The target is a cytochrome P460 family protein from Oceanospirillaceae.

Target sequence: MIKIICSQSTKLACLLALLTASVLNTTYAEDLPSPAKFNTDNELILPLNYREWVQVGSNVSPNELNNGKAPFNEMRTIYMDRGAFQHWKKTGKFRKGTLLLKEVMSAERYKGLTGSGYAAGDVVAVAGMLKDSEKFANEPGNWGFFRYPKLDNSELFQKTSKQFPTGKCSGCHVSGAQDDMVFTQHYPVLTDSKGTGRVAVPVE

Starting nanobody, numbered sequentially along its chain: QLQLVESGGGLVQAGGSMRLSCAASGSIYSYIMGWHRQAPGKQRELVAAIRLGRTYYDDSVKGRFTISRDNTKNTVYLQMNSLKVEDTAVYYCARGFGWGDEDFYWGQGTQVTVSS

Predicted complex (target, then binder):
């Protein structure tokens, strides 16, 4: 019968080694997976929790500023998936699987005590862009573009989207976007945090 | 791919009326459906648009033109009344998802000629 004898100092070293190994084994780089999921027909499924992501931008396009080229006053809210935003803060780059979603809302005119303005009304459309160097190898910046309109005569939105054809969406993004097909020049949350980790106003 | 086919154009006397139709091969319900026109030597301009329950008209056609749709036939209409010589143009049907984006689909256009 072979007995393994462990001394008191050896037992203490084993305990410390186990504790340090557990701590070291739990340190990971960015672990949040991309929320992008495709169905069996290769259609991108709209992630229904996107309002819980990072809101990286908002803008309004009133007709009065567009000489009739924006016939409806519309507002937009842009959400970026949390894992992609964590990566962007650290590196200044969009990782594979980065998903941006844009809600398009009616912009409702109002008069208030502090003056006239616009407020968000109903969502009229949802759009997406996804970065994937494998799925979109032949697309500029490896971005695919997606659309989720309302179903006919319904308040329900289309749940999945096929990729839009090459060139339909990418042309304006190539010519107008500051960073890798994204209009980051209009999104202070992205410009401030790019490779810096700054996610709030600067304070003393 | 979505196809848009305009019809109903032609020659009409000033003061007359004309109805244009645009048949889509797919849904129009929540999209921006629009009529644009291009007169000789001019840039293409938006004339009227409809999305869900909202309509838009250029000032030059307000009170004279009416945009409408039939979602069961995927068809958009432009009723043009009190036509003027200045309304002479090629009229194009368009479908867009969001305003100012690149996913607009265009029809081939239909000529409207208003004679004095």

All structures and binding outcomes here are computed predictions, not measurements.

## Step 1: L52Y, F97I

Binder Leu52 in CDR2 touches target Val124 and Lys150, while Phe97 in CDR3 lies across target Ala125 to Ala127 and Arg147 to Pro149. On a quick computational pass, L52Y with F97I seems to hurt binding. The variant cannot be placed reliably, so its contacts are unknown. Losing a flat ring against the target's strands may matter, but neither mutation is tested alone.

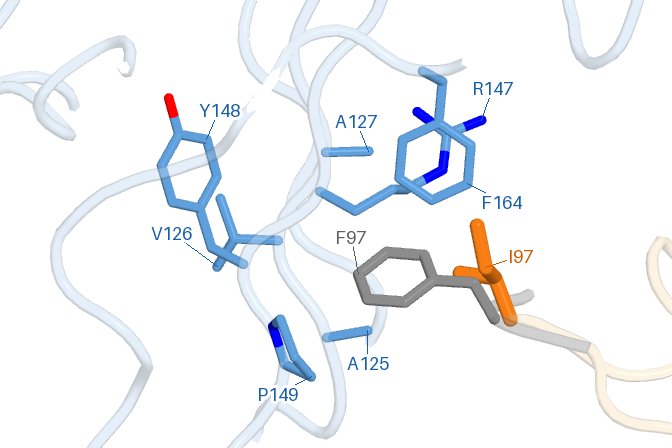
F97I overlaid on the earlier pose near target Ala125, Arg147 and Pro149, with the old side chain gray, the new one orange and target residues blue. Only one of the repeated predictions is pictured each time, with dashes for its possible hydrogen bonds; some don't hold up in repeat predictions, and the text doesn't count them.

## Step 2: G98S

Binder Gly98 in CDR3 has no consistent contact with the target. When G98S is modeled, the complex is stabilized. Ser98 rests against target Val104, so it may fill a small gap or stiffen the loop. This variant becomes the current lead.

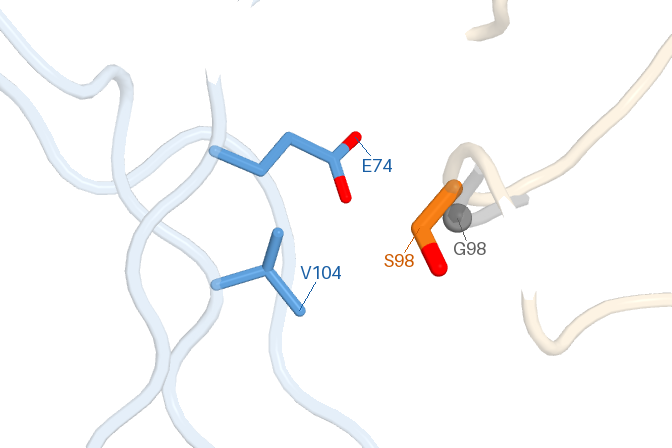
G98S beside target Glu74 and Val104.

## Step 3: I32W, Y105V

Binder Ile32 in CDR1 touches target Phe72, and Tyr105 in CDR3 touches target Lys168. The prediction for I32W with Y105V is strongly unfavorable. No dependable pose emerges. Tryptophan may crowd Phe72, or valine may fall short of Lys168.

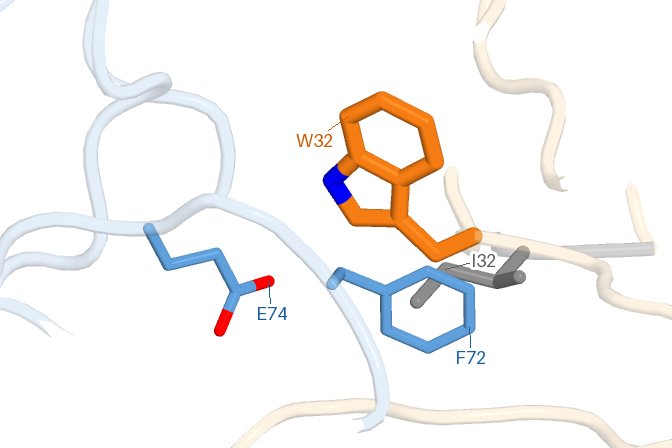
I32W beside target Phe72 and Glu74.

## Step 4: W99R, E102T

In the binder's CDR3, Trp99 lies along target Lys69, Ala70 and Pro71, and its backbone hydrogen-bonds to target Glu74 and Arg76. Binder Glu102 has no stable partner in the current lead. Predicted annotation for W99R with E102T: sharply affinity-reducing. The binding geometry is unresolved, though an arginine could be repelled by Lys69 and Arg76.

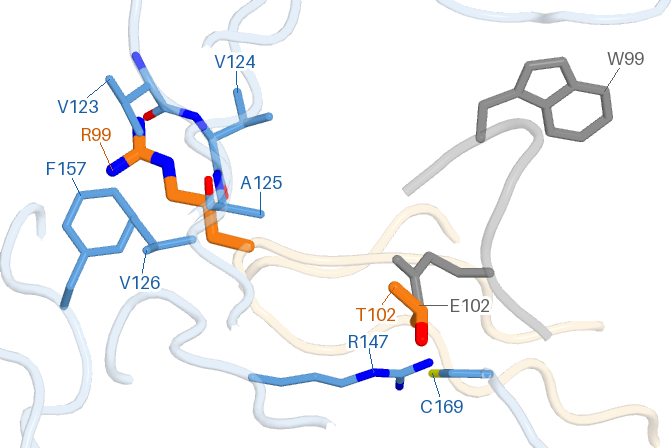
W99R and E102T overlaid on the earlier pose, with target Val124, Arg147 and Cys169.

## Step 5: F97P, W99F

Binder Phe97 covers the target strands around Ala125 and Arg147, and Trp99 meets the target loop at Lys69 to Pro71. The F97P, W99F variant is predicted to bind far less strongly than the current lead. It has no trustworthy pose. Proline removes an aromatic surface and restricts the backbone, which could distort CDR3, but W99F may contribute too.

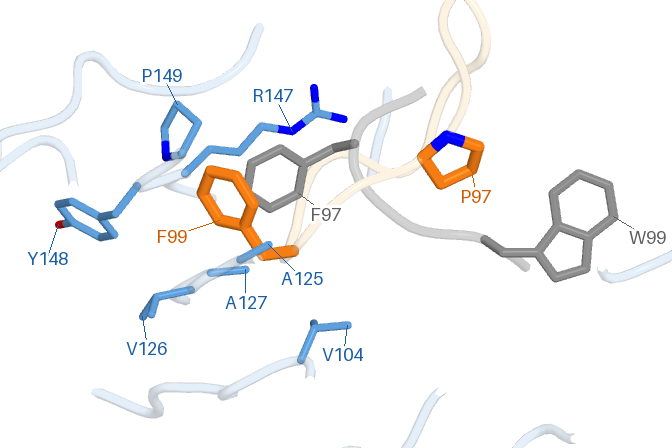
F97P and W99F overlaid on the earlier pose, with target Val104, Ala125, Arg147 and Pro149.

## Step 6: G96Q, W99D

Binder Gly96 in CDR3 makes no lasting contact, while Trp99 leans on target Lys69 to Pro71. A quick modeling pass suggests that G96Q with W99D helps binding. Gln96 only grazes Lys69. Asp99 fits against target Ala70, Pro71, Phe72 and Glu74, keeps the backbone hydrogen bond to Glu74, and adds a hydrogen bond to the backbone of Phe72.

This polar fit may outweigh the repulsion from nearby Glu74, although the two mutations cannot be separated. Both are carried into the current lead.

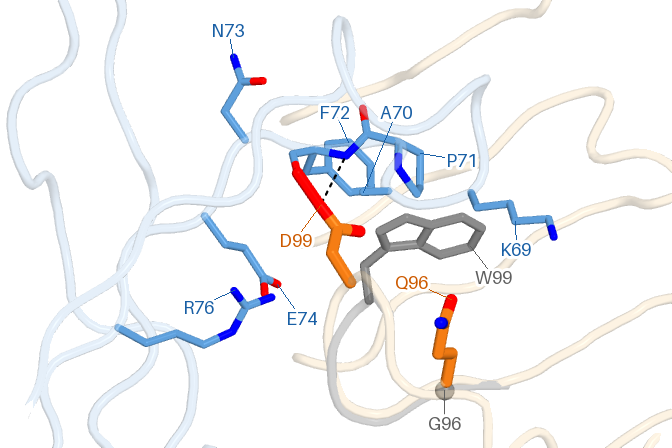
G96Q and W99D with target Lys69 to Glu74 and Arg76.

## Step 7: A49V, L52Y

In the binder's CDR2, Ala49 sits against target Pro71 and Phe72, and Leu52 against target Val124. Modeling A49V with L52Y destabilizes the complex. Val49 keeps the same partners and Tyr52 adds target Lys150, but the binder's framework Leu46 loses Pro71. The branched valine may push that target loop out of place.

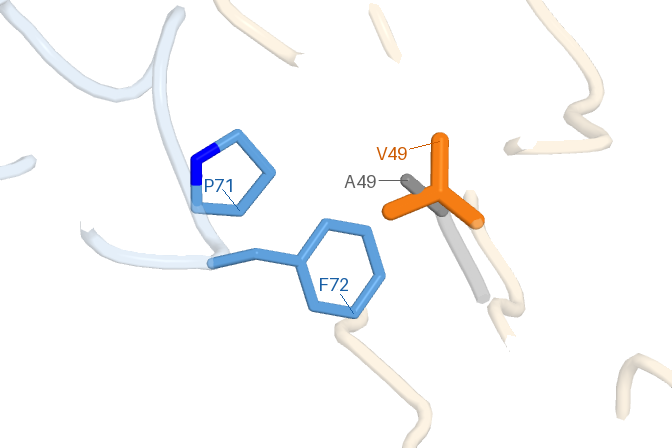
A49V beside target Pro71 and Phe72.

## Step 8: Y29L, A49V

Binder Tyr29 in CDR1 spans target Lys150, Asp152, Asn153 and Ser154, while Ala49 meets target Pro71 and Phe72. Against this target, Y29L with A49V is computed to be highly unfavorable. Leu29 reaches only Asp152. Val49 keeps its partners, but binder Leu46 again loses Pro71, and binder Asp101 loses its salt bridge to target Arg147. Since the previous step also contains A49V, the larger drop suggests that the broad tyrosine ring matters.

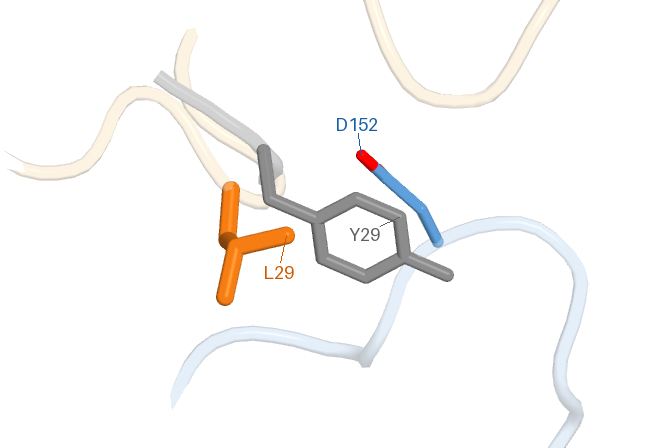
Y29L beside target Asp152, with the earlier binder overlaid on the new pose.

## Step 9: R51Q, Y56N

In the binder's CDR2, Arg51 forms a salt bridge with target Glu74 and touches target Phe72 and Val124, while Tyr56 rests on target Pro71 and Phe72. Computed annotation for R51Q with Y56N: roughly affinity-neutral. Gln51 retains only Phe72, whereas Asn56 keeps both partners and hydrogen-bonds to the Pro71 backbone.

Binder Arg54 trades its salt bridge with target Glu108 for a hydrogen bond to the backbone of target Asn73. Binder Ile32 and Leu52 gain target Pro71 and Lys150, respectively. Gains and losses plausibly cancel, and the current lead stays.

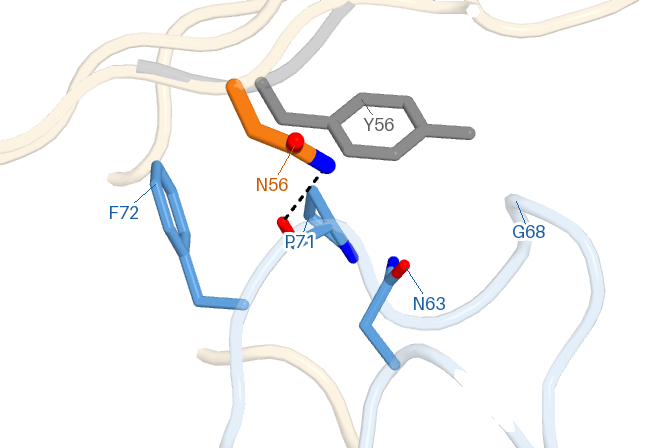
Y56N with target Asn63, Gly68, Pro71 and Phe72.

## Step 10: A49I

Binder Ala49 offers just a methyl group to target Pro71 and Phe72. In the model, the A49I variant seems to bind much less strongly than the current lead. Ile49 still touches both, but binder Leu46 and Asp99 lose Pro71. As a lone mutation, it supports the idea that bulk here wedges the target loop away from its other partners.

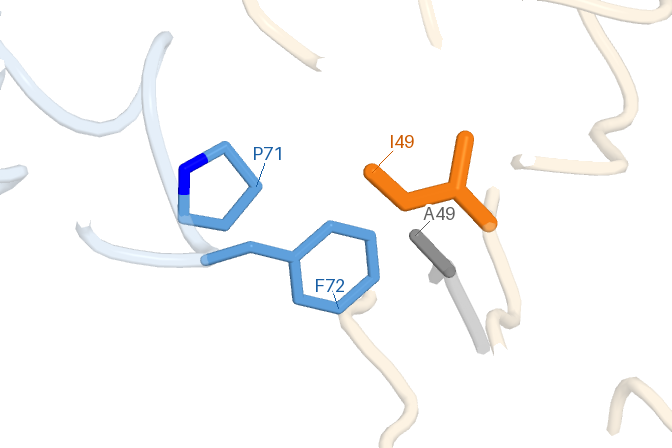
A49I beside target Pro71 and Phe72.

## Step 11: S30L, D101F

Binder Ser30 in CDR1 touches target Lys150 and hydrogen-bonds to its backbone, and Asp101 in CDR3 pairs with target Arg147. A quick prediction has S30L with D101F hurting binding badly. The variant finds no convincing placement. Neither hydrophobic replacement can make the original polar interaction, which may explain the loss.

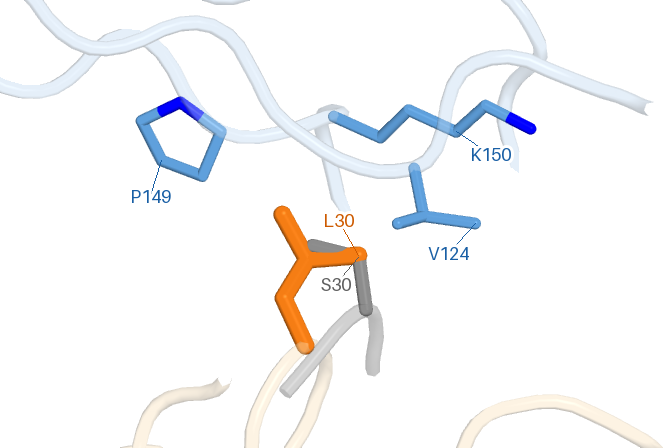
S30L with target Val124, Pro149 and Lys150.

## Step 12: Y31V, I32W

In the binder's CDR1, Tyr31 rests on target Pro149 and Ile32 on target Phe72. When Y31V and I32W are modeled together, the complex is greatly destabilized. Its arrangement is too uncertain to read. Both variants containing Trp32 fare poorly, which is consistent with crowding, but each also loses a tyrosine.

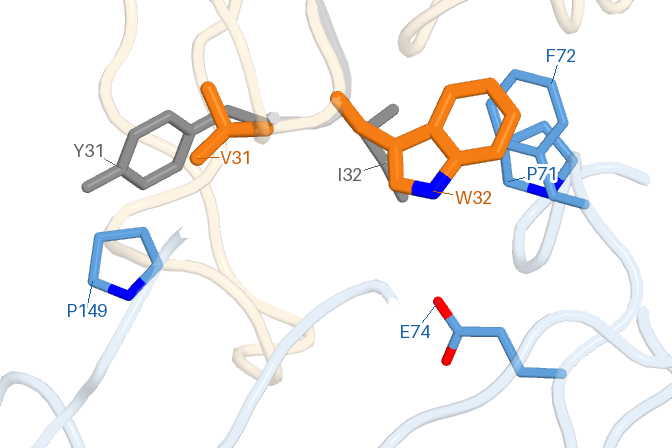
Y31V and I32W overlaid on the earlier pose, with target Pro71, Phe72, Glu74 and Pro149.

## Step 13: F97M, S98T

Binder Phe97 contacts target Ala125, Val126, Arg147 and Pro149, while Ser98 now only brushes target Glu74 and Val104. The modeled effect of F97M with S98T is unfavorable. Thr98 sits against Val104, but Met97 loses Val126. A flexible chain may cover these strands less well than a ring, or threonine's branch may strain the loop.

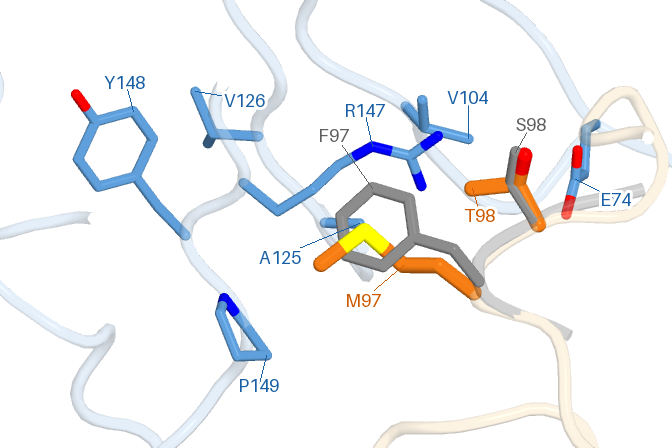
F97M and S98T with target Val104, Ala125, Val126, Arg147 and Pro149.

## Step 14: R51N, D99K

Binder Arg51 pairs with target Glu74, and Asp99 nestles against target Ala70 to Phe72, hydrogen-bonding to the Phe72 backbone. Expected annotation for R51N with D99K: strongly affinity-reducing. No reliable contacts can be read. Losing Arg51 is tolerated in step 9, so suspicion falls on Lys99, echoing Arg99 in step 4, though neither is isolated.

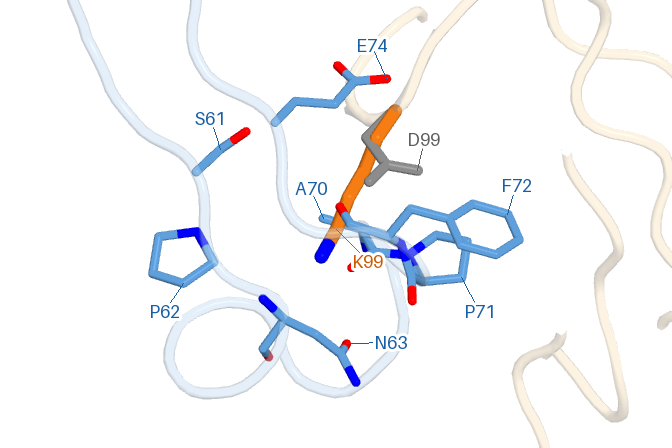
D99K overlaid on the earlier pose, with target Asn63, Ala70, Pro71, Phe72 and Glu74.

## Step 15: R54K, G100L

Binder Arg54 in CDR2 touches target Phe72 and forms a salt bridge with target Glu108, while Gly100 in CDR3 has no regular partner. The R54K, G100L variant is expected to bind more strongly than the current lead. Lys54 preserves both interactions, and Leu100 reaches target Asn66, Lys69 and Ala70. Binder Asp99 gains a hydrogen bond to the backbone of target Asn73, while binder Ala49 loses target Pro71.

The added leucine surface is a plausible cause, but it is not tested alone. Both mutations are carried forward.

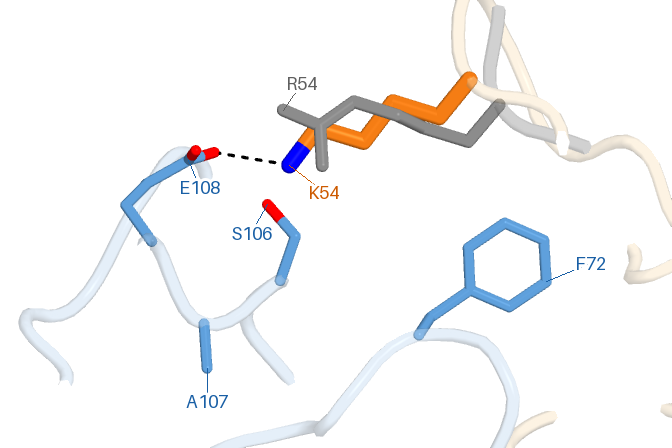
R54K with target Phe72, Ser106, Ala107 and Glu108.

## Step 16: Y31N, I50V

Binder Tyr31 lies against target Pro149, and Ile50 in CDR2 just skims target Phe72. On a quick pass through the model, Y31N with I50V seems to hurt binding severely. Asn31 holds no consistent contact, while Val50 remains marginal. Loss of the ring against proline is the likelier explanation.

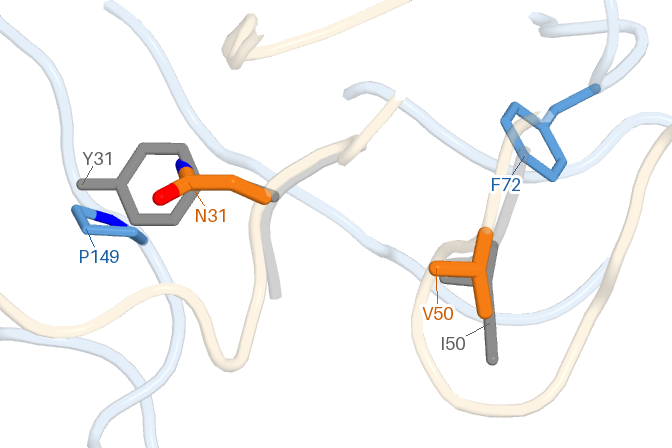
Y31N and I50V with target Phe72 and Pro149.

## What the predictions favor

The best design is the step 15 variant, which carries R54K, G96Q, G98S, W99D and G100L. It is predicted to bind far better than the starting nanobody, with a confidently modeled interface.

Final sequence: QLQLVESGGGLVQAGGSMRLSCAASGSIYSYIMGWHRQAPGKQRELVAAIRLGKTYYDDSVKGRFTISRDNTKNTVYLQMNSLKVEDTAVYYCARQFSDLDEDFYWGQGTQVTVSS

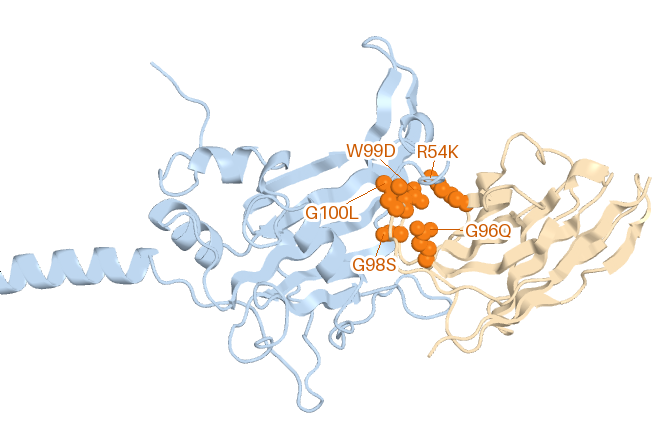
The final complex, with the target pale blue, the binder pale orange and side chains that differ from the start as orange spheres.

The predictions favor a close fit around the target loop bearing Pro71 and Phe72, which binder Ile32, Leu46, Ala49 and Tyr56 help to hold. Binder position 49 does best as a small alanine. In CDR3, serine is preferred to glycine at 98, and the best design follows the target loop with a hydrogen-bonding aspartate at 99 and a hydrophobic leucine at 100.

Elsewhere, the models favor aromatic rings on the binder: Phe97 over target Ala125, Arg147 and Pro149, Tyr31 against Pro149, and Tyr29 along the target loop from Lys150 to Ser154. Polar anchors surround them, with binder Ser30 bonding to the Lys150 backbone and binder Asp101 and Asp103 pairing with Arg147. Either lysine or arginine at binder position 54 reaches target Glu108, and positions 51 and 56 tolerate a joint change to glutamine and asparagine.

The clearest thing to avoid is extra bulk at binder position 49. The predictions also disfavor tryptophan at 32, positive charge at 99, hydrophobic replacements at 30 and 101, and removal of the rings at 29, 31 and 97, although these lessons come from paired mutations and are less certain.